A tyrosine on a β-strand marks the site considered here, lying near a helical surface of alanine, isoleucine and arginine. The target is P27, a putative phage terminase small subunit from Hyphomicrobiales, possibly just one domain of it, and the binder is a 63-residue, two-helix miniprotein. All structures and binding outcomes are computed, and none has been measured in the laboratory.

Target sequence: MKHTAGRKATPQPIADAIRTVPQPPKHFPPAAKAEWKRVMPVLVERRVISVADLHAVERFCEAAADIVDARAAIAQYGAYVENRLGELKRNPAFATLREATGESRRWAAELGLSPSSRSRAGVHEDQDADDDSPLSM

Starting binder: MDEERARRLEIERRNLEAYLRMYREKKEKHPGDEEYQANADEALRLTREFLAEVLAEEAELAQ

In silico complex, binder last:
Amino acid sequence: MKHTAGRKATPQPIADAIRTVPQPPKHFPPAAKAEWKRVMPVLVERRVISVADLHAVERFCEAAADIVDARAAIAQYGAYVENRLGELKRNPAFATLREATGESRRWAAELGLSPSSRSRAGVHEDQDADDDSPLSM
Amino acid sequence: MDEERARRLEIERRNLEAYLRMYREKKEKHPGDEEYQANADEALRLTREFLAEVLAEEAELAQ
Repeated sequence: MKHTAGRKATPQPIADAIRTVPQPPKHFPPAAKAEWKRVMPVLVERRVISVADLHAVERFCEAAADIVDARAAIAQYGAYVENRLGELKRNPAFATLREATGESRRWAAELGLSPSSRSRAGVHEDQDADDDSPLSM
Repeated sequence: MDEERARRLEIERRNLEAYLRMYREKKEKHPGDEEYQANADEALRLTREFLAEVLAEEAELAQ
């Protein structure tokens, strides 16, 4: 196996790119279907995915739904939950959240799905040099 | 879509803030329990991290 470079570039159009937006998988939860409807038109227009790549879009959309579900679970039950023995145990949704966030980033990079955050970072970088001193990160 | 996200973030923020108070209280009520203290400290750390993310997202929506 060979990699042409150690960095990932924006995906390029491919010869076998799909030309129409396929329906999302029938069993997608609502958040995954919403994400599919948001990103698939962009990917099809850019000619950057084939039928063989649909599983990657599916995983990206599933990660988005998992993030929503994990955040809701943490907000509802807390980061740690007492069990019947009175012990504080970590909410398993935190592991789900971190894994889904990692999956979302990985698949977004593979699919070239971060144009809005790149565009926003560029615009804000100009403005951030003036006024914004966010130390959150 | 953005309205639902904003509502979700508000609920998350309020709940996370309430959990910060709760974990501090639970920690105080278990003096000498080193394992409980460590878990409560980790709960506080994770809750603060998550709250910081929610606050950042709320700030983005306000733009």

The binder's first helix runs past target Val68, Arg71 and Ala75 to the strand bearing Tyr80. Its second helix covers target Leu88, Tyr80 and Phe94 before returning to Arg71. Each step makes substitutions in the incumbent, the best binder so far.

The first step is L16T/Y19M/E42V/E57Q. Next to the starting design, this variant is predicted to bind far worse, and no reliable pose emerges. Binder Tyr19 had hydrogen-bonded to the backbone of target Gln76 and Tyr77, Glu42 had rested against Tyr80, and Glu57 had formed a salt bridge with Arg71. Methionine lacks the hydroxyl and glutamine the charge, but the blame cannot be apportioned.

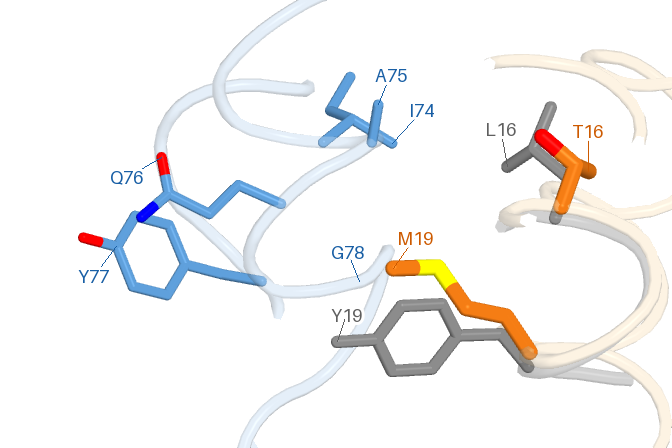
Y19M and L16T near target Ile74 to Gly78, with old side chains gray, new ones orange and target residues blue. These views use one predicted model apiece and draw its polar contacts as dashes; the text goes by what most predictions agree on, which may be fewer bonds.

E42K/V54L is likely neutral for binding, and the incumbent stays. Binder Lys42 lies against target Tyr80 as glutamate did, suggesting that this contact uses the side chain's methylene groups more than its charge. Binder position 54 only grazes target Arg71 with either residue.

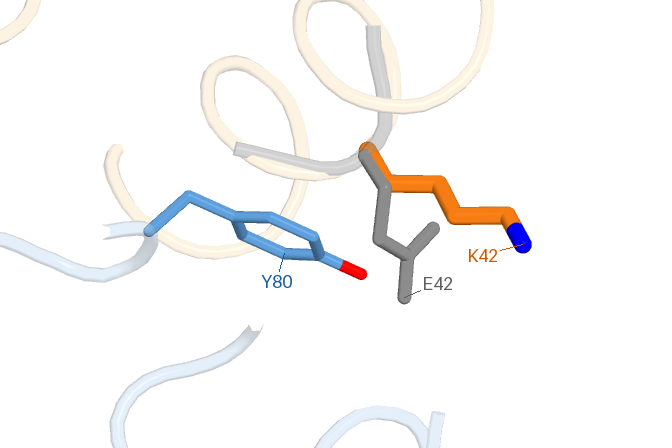
E42K beside target Tyr80, with the old binder overlaid on the new pose.

If Y23W/A40V is tested, it should come out behind the incumbent. On the first helix, binder Tyr23 hydrogen-bonds to the backbone of target Ala79 and Tyr80. Tryptophan keeps contact with Tyr80 and reaches Leu88 but forfeits those bonds, a possible cost. Binder Val40, like the alanine before it, scarcely meets target Leu88.

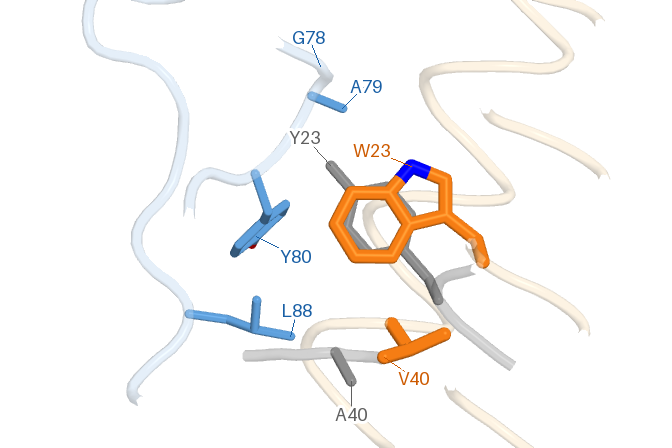
Y23W and A40V with target Gly78, Ala79, Tyr80 and Leu88.

Modelling places R8A/L9R/Y23I/N39Y far below the incumbent, without a dependable pose. Alanine is probably too short to replace binder Arg8 against target Val68, and isoleucine cannot make the hydrogen bonds of Tyr23. A bulky ring also replaces binder Asn39, which had fitted against target Tyr80 and Leu88. Any of these could contribute.

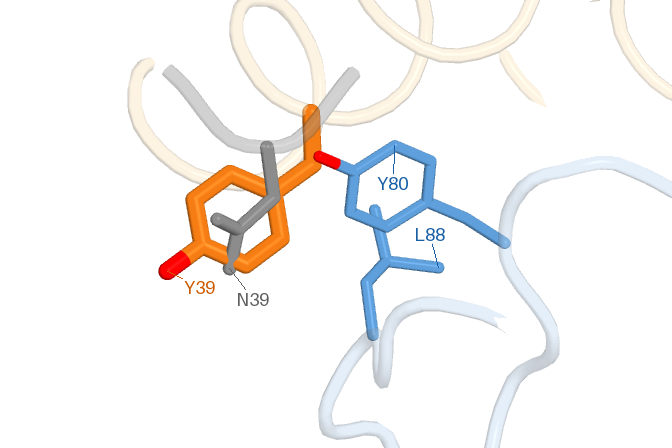
N39Y beside target Tyr80 and Leu88.

The Y19N/E34R variant is predicted to bind better and becomes the incumbent. Binder Asn19 trades the tyrosine's contacts with target Gln76, Tyr77 and Gly78 for a hydrogen bond to the backbone of Ala75, while binder Asn15 loses its bond to that residue. Binder Leu16, Leu46 and Phe50 gain contacts with target Ala75, Ala79 and Leu97, respectively. The smaller amide may let the helices settle closer. Position 34 makes no lasting contact, although its contribution is not separately tested.

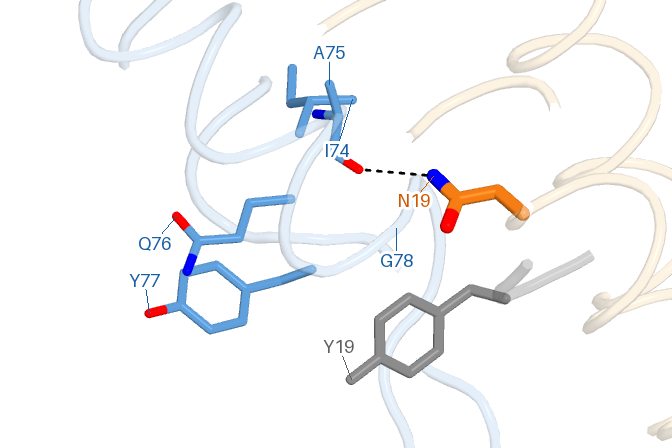
Y19N alongside target Ile74 to Gly78.

L16V/Y36E/A43P/E57D is expected to be strongly detrimental. Binder Tyr36 had hydrogen-bonded to target Glu82 and touched Leu88; glutamate does neither, and proline at 43 probably distorts the second helix. Binder Val16 and Asp57 retain their partners, but the pose moves, pulling Tyr23 and Asn39 off target Tyr80 and breaking the salt bridge from Lys26 to target Glu82.

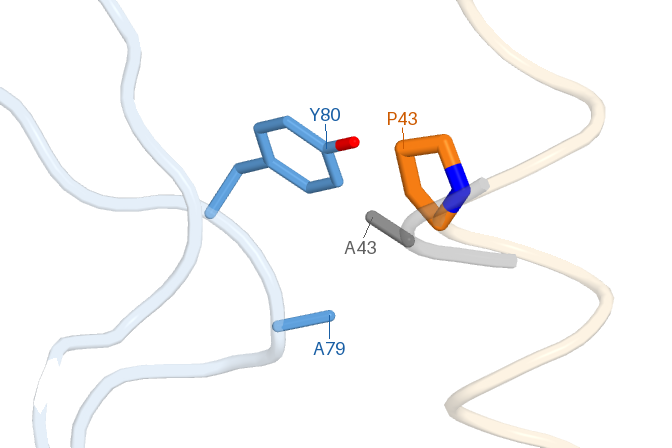
A43P next to target Ala79 and Tyr80.

Y23W/A40L should come out level with the incumbent, which is retained. Binder Trp23 again lacks the backbone hydrogen bonds, but Leu40 is long enough to rest on target Leu88. This hydrophobic contact may offset the loss, though the background also differs from that of the earlier tryptophan variant.

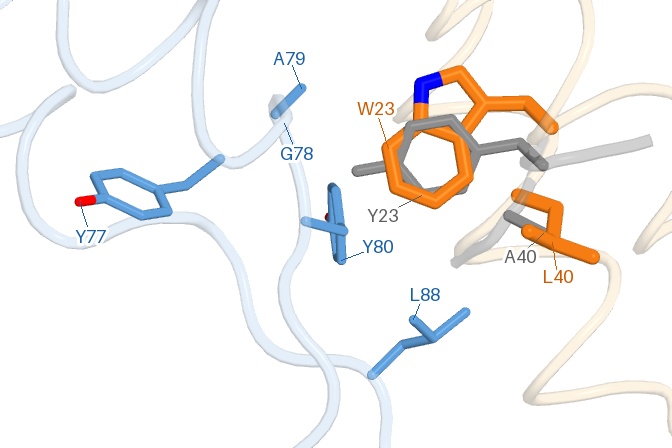
Y23W and A40L with target Tyr77 to Tyr80 and Leu88.

The calculation ranks N19E/E60H below the incumbent. Unlike asparagine, a charged glutamate cannot donate a hydrogen bond to a backbone carbonyl, and binder Glu19 merely brushes target Ile74 to Gly78. The pose changes, bringing binder Arg5 unfavorably near target Arg38. Binder position 60 stays out of steady contact.

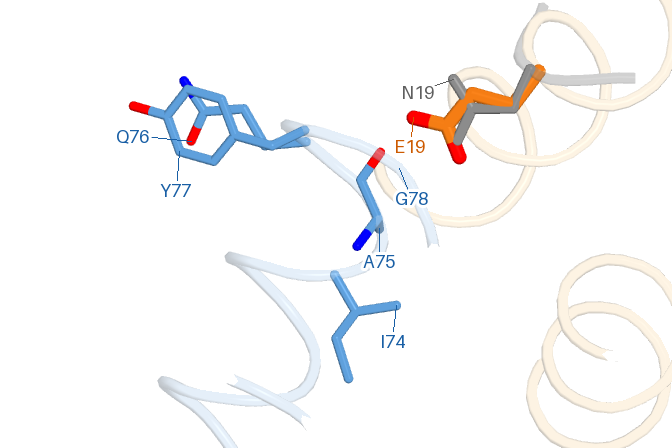
N19E facing target Ile74 to Gly78.

With N19I/A40Y, predicted binding is much worse. Binder Ile19 touches target Gly78 but gives up the bond to Ala75. Binder Tyr40 reaches target Glu82 and Leu88, yet in the altered pose Tyr23 and Asn39 leave target Tyr80 and Tyr36 leaves Leu88. The new contacts apparently come at the expense of more useful ones.

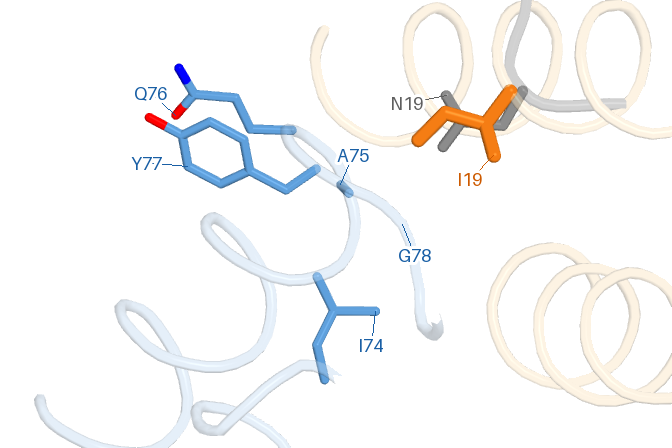
N19I facing target Ile74 to Gly78.

A43K/E57Q is likely to be very damaging, and the model finds no convincing complex. Binder Ala43 sits against target Tyr80, where a long, charged lysine may not fit. At the far end of the same helix, glutamine removes a charged partner of target Arg71. Either could be responsible.

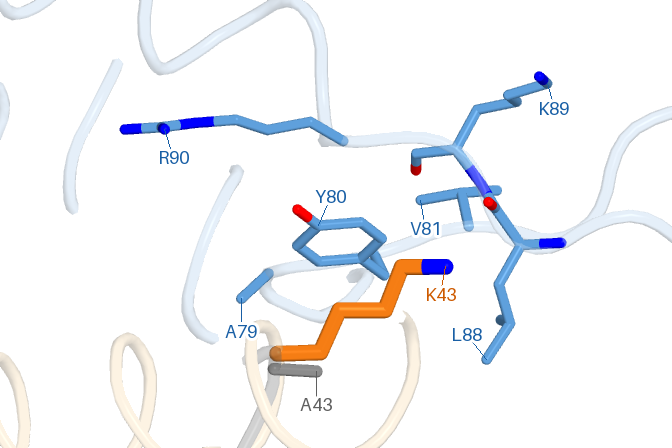
A43K near target Ala79, Tyr80 and Leu88, overlaid on the incumbent's pose.

If R5I/R8M/N39D/E53Q is tested, it should fall far behind the incumbent; its pose is unresolved. Binder Arg8 had lain against target Val68, and Asn39 had hydrogen-bonded to the backbone of Leu88, while positions 5 and 53 had no stable partners. These contacts alone do not explain so large a drop.

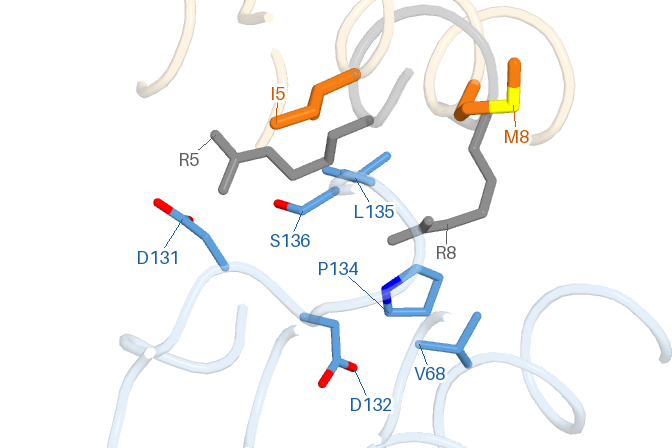
R8M and R5I near target Val68 and Asp131 to Ser136, overlaid on the incumbent's pose.

Modelling puts R5W/N19M/L46V/T47Y far below the incumbent, again with no trustworthy pose. Methionine cannot reproduce binder Asn19's hydrogen bond, and valine shortens the side chain that spanned target Ala79 and Phe94. Tyrosine at binder position 47, where threonine just reached target Ala79, may add crowding.

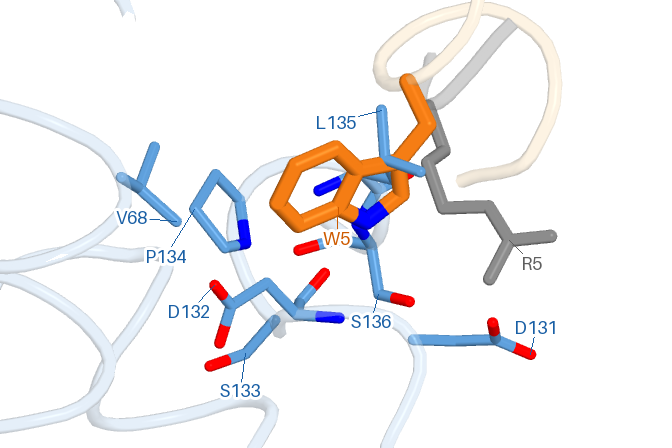
R5W near target Val68 and Asp131 to Ser136, overlaid on the incumbent's pose.

The R5M/N39L/E42F/A43L variant is predicted to bind far worse and cannot be placed with confidence. Binder positions 39, 42 and 43 all border target Tyr80, and all become more hydrophobic. Such residues can suit an aromatic ring, but their combined bulk may leave it too little room.

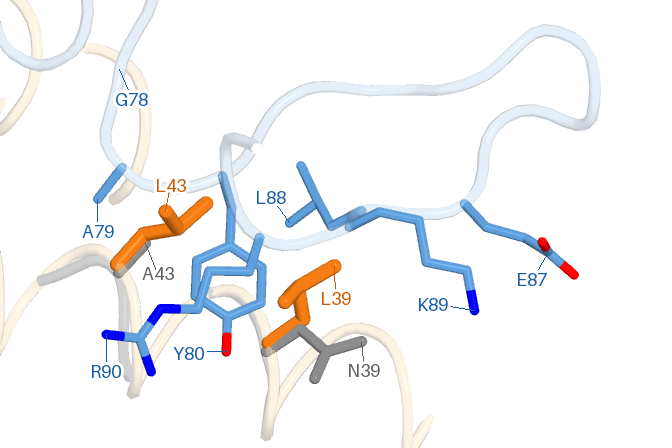
N39L and A43L around target Tyr80 and Leu88, overlaid on the incumbent's pose.

R5E/L16F/N39D/E53Q is likely beneficial for binding, and this variant becomes the incumbent. Where binder Leu16 touched only target Ala75, phenylalanine also covers Arg71 and Ile74. Binder Gln53 hydrogen-bonds to target Arg71 and the backbone of Gly122, and the repositioned binder brings Glu49 against target Val123. Binder Asp39 stays against target Tyr80 and Leu88 without the backbone bond, and Glu5 has no steady partner.

N39D and E53Q also appeared in the poorly ranked R5I/R8M/N39D/E53Q variant, so that pair does not ensure a gain. The difference lies in Phe16, Glu5, the retained Arg8, or some combination.

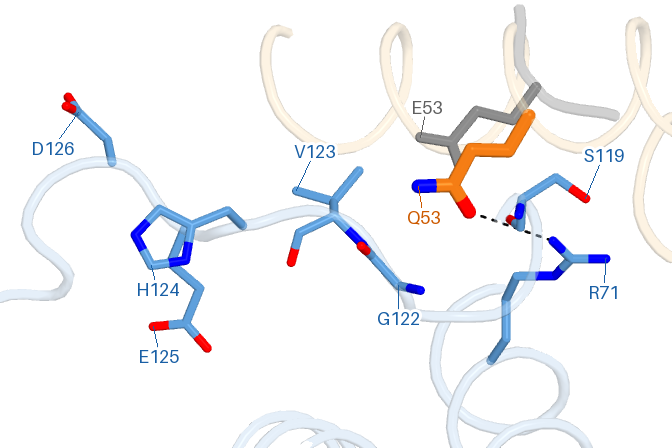
E53Q with target Arg71 and Gly122 to Asp126.

N15L/N19Q/F50V/Q53S should come out behind the incumbent. Binder Leu15 still touches target Ala75, and Gln19 bonds to the backbone of Ile74 and Ala75. However, valine at 50 loses the phenylalanine's contacts with target Ile74, Leu97 and Val123, while serine at 53 touches Ala121 but loses the glutamine's hydrogen bonds. These shortened side chains are the more plausible cause.

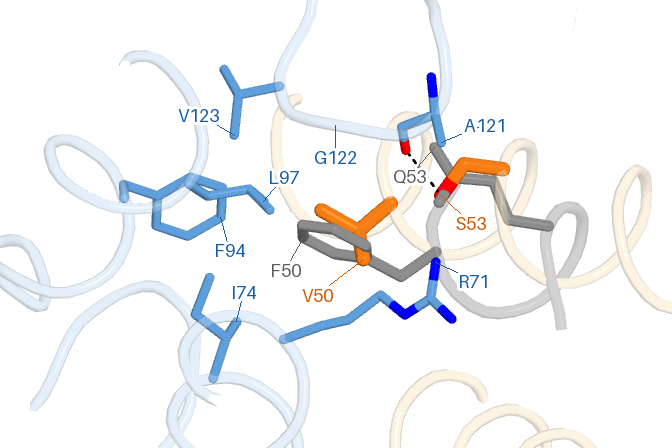
F50V and Q53S among target Arg71, Ile74, Phe94, Leu97 and Ala121 to Val123.

The prediction for M1W/N15W/N19P/E42K lies far below the incumbent, with no credible pose. Proline removes binder Asn19's hydrogen bond and may kink the first helix, while Trp15 could crowd target Ala75. E42K was tolerated earlier and position 1 had no regular contact, making them weaker suspects.

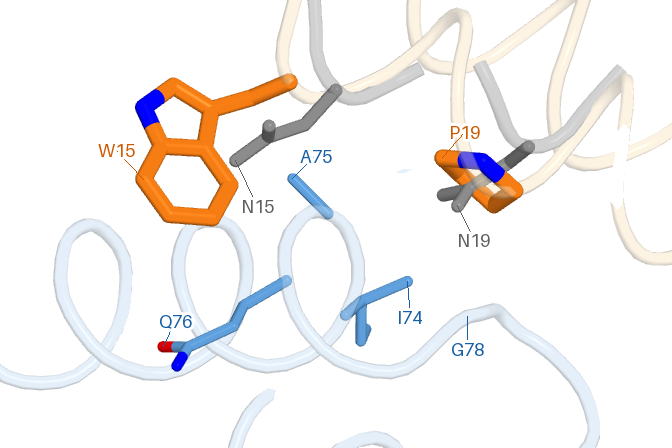
N15W and N19P near target Ile74, Ala75, Gln76 and Gly78, overlaid on the incumbent's pose.

The best design overall carries R5E/L16F/Y19N/E34R/N39D/E53Q. It is predicted to bind far better than the starting design, with a confidently modelled interface.

Final binder: MDEEEARRLEIERRNFEANLRMYREKKEKHPGDREYQADADEALRLTREFLAQVLAEEAELAQ

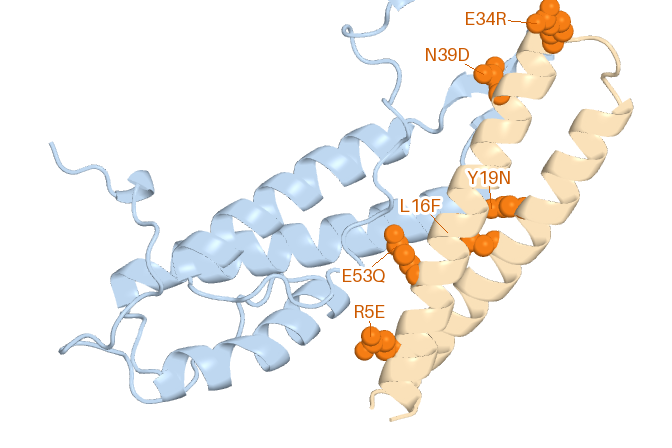
The final complex, with the target pale blue, the binder pale orange and side chains that differ from the start as orange spheres.

Because substitutions came in groups, the preferences at single positions remain inferences. On the target's helical surface, the predictions favor broad aromatic side chains: binder Phe16 over Arg71, Ile74 and Ala75, and binder Phe50 extending to Phe94, Leu97 and Val123, with Leu46 alongside. They favor a small amide at binder position 19 for the backbone of target Ala75, and Arg8 against target Val68. Target Arg71 is best served by acidic residues at binder positions 12 and 57, joined by Gln53.

Along the strand, the predictions favor binder Tyr23 for the backbone of target Ala79 and Tyr80, although tryptophan is tolerated in company with Leu40, and binder Lys26 and Tyr36 for target Glu82. Target Tyr80 appears to need room, provided by alanine at binder position 43 and asparagine or aspartate at 39, while 42 accepts either charge. The changes to avoid are added bulk at 39 and 43, prolines within the helices, hydrophobic or acidic replacements for Asn19, smaller side chains at 46 and 50, and loss of the charge at 57.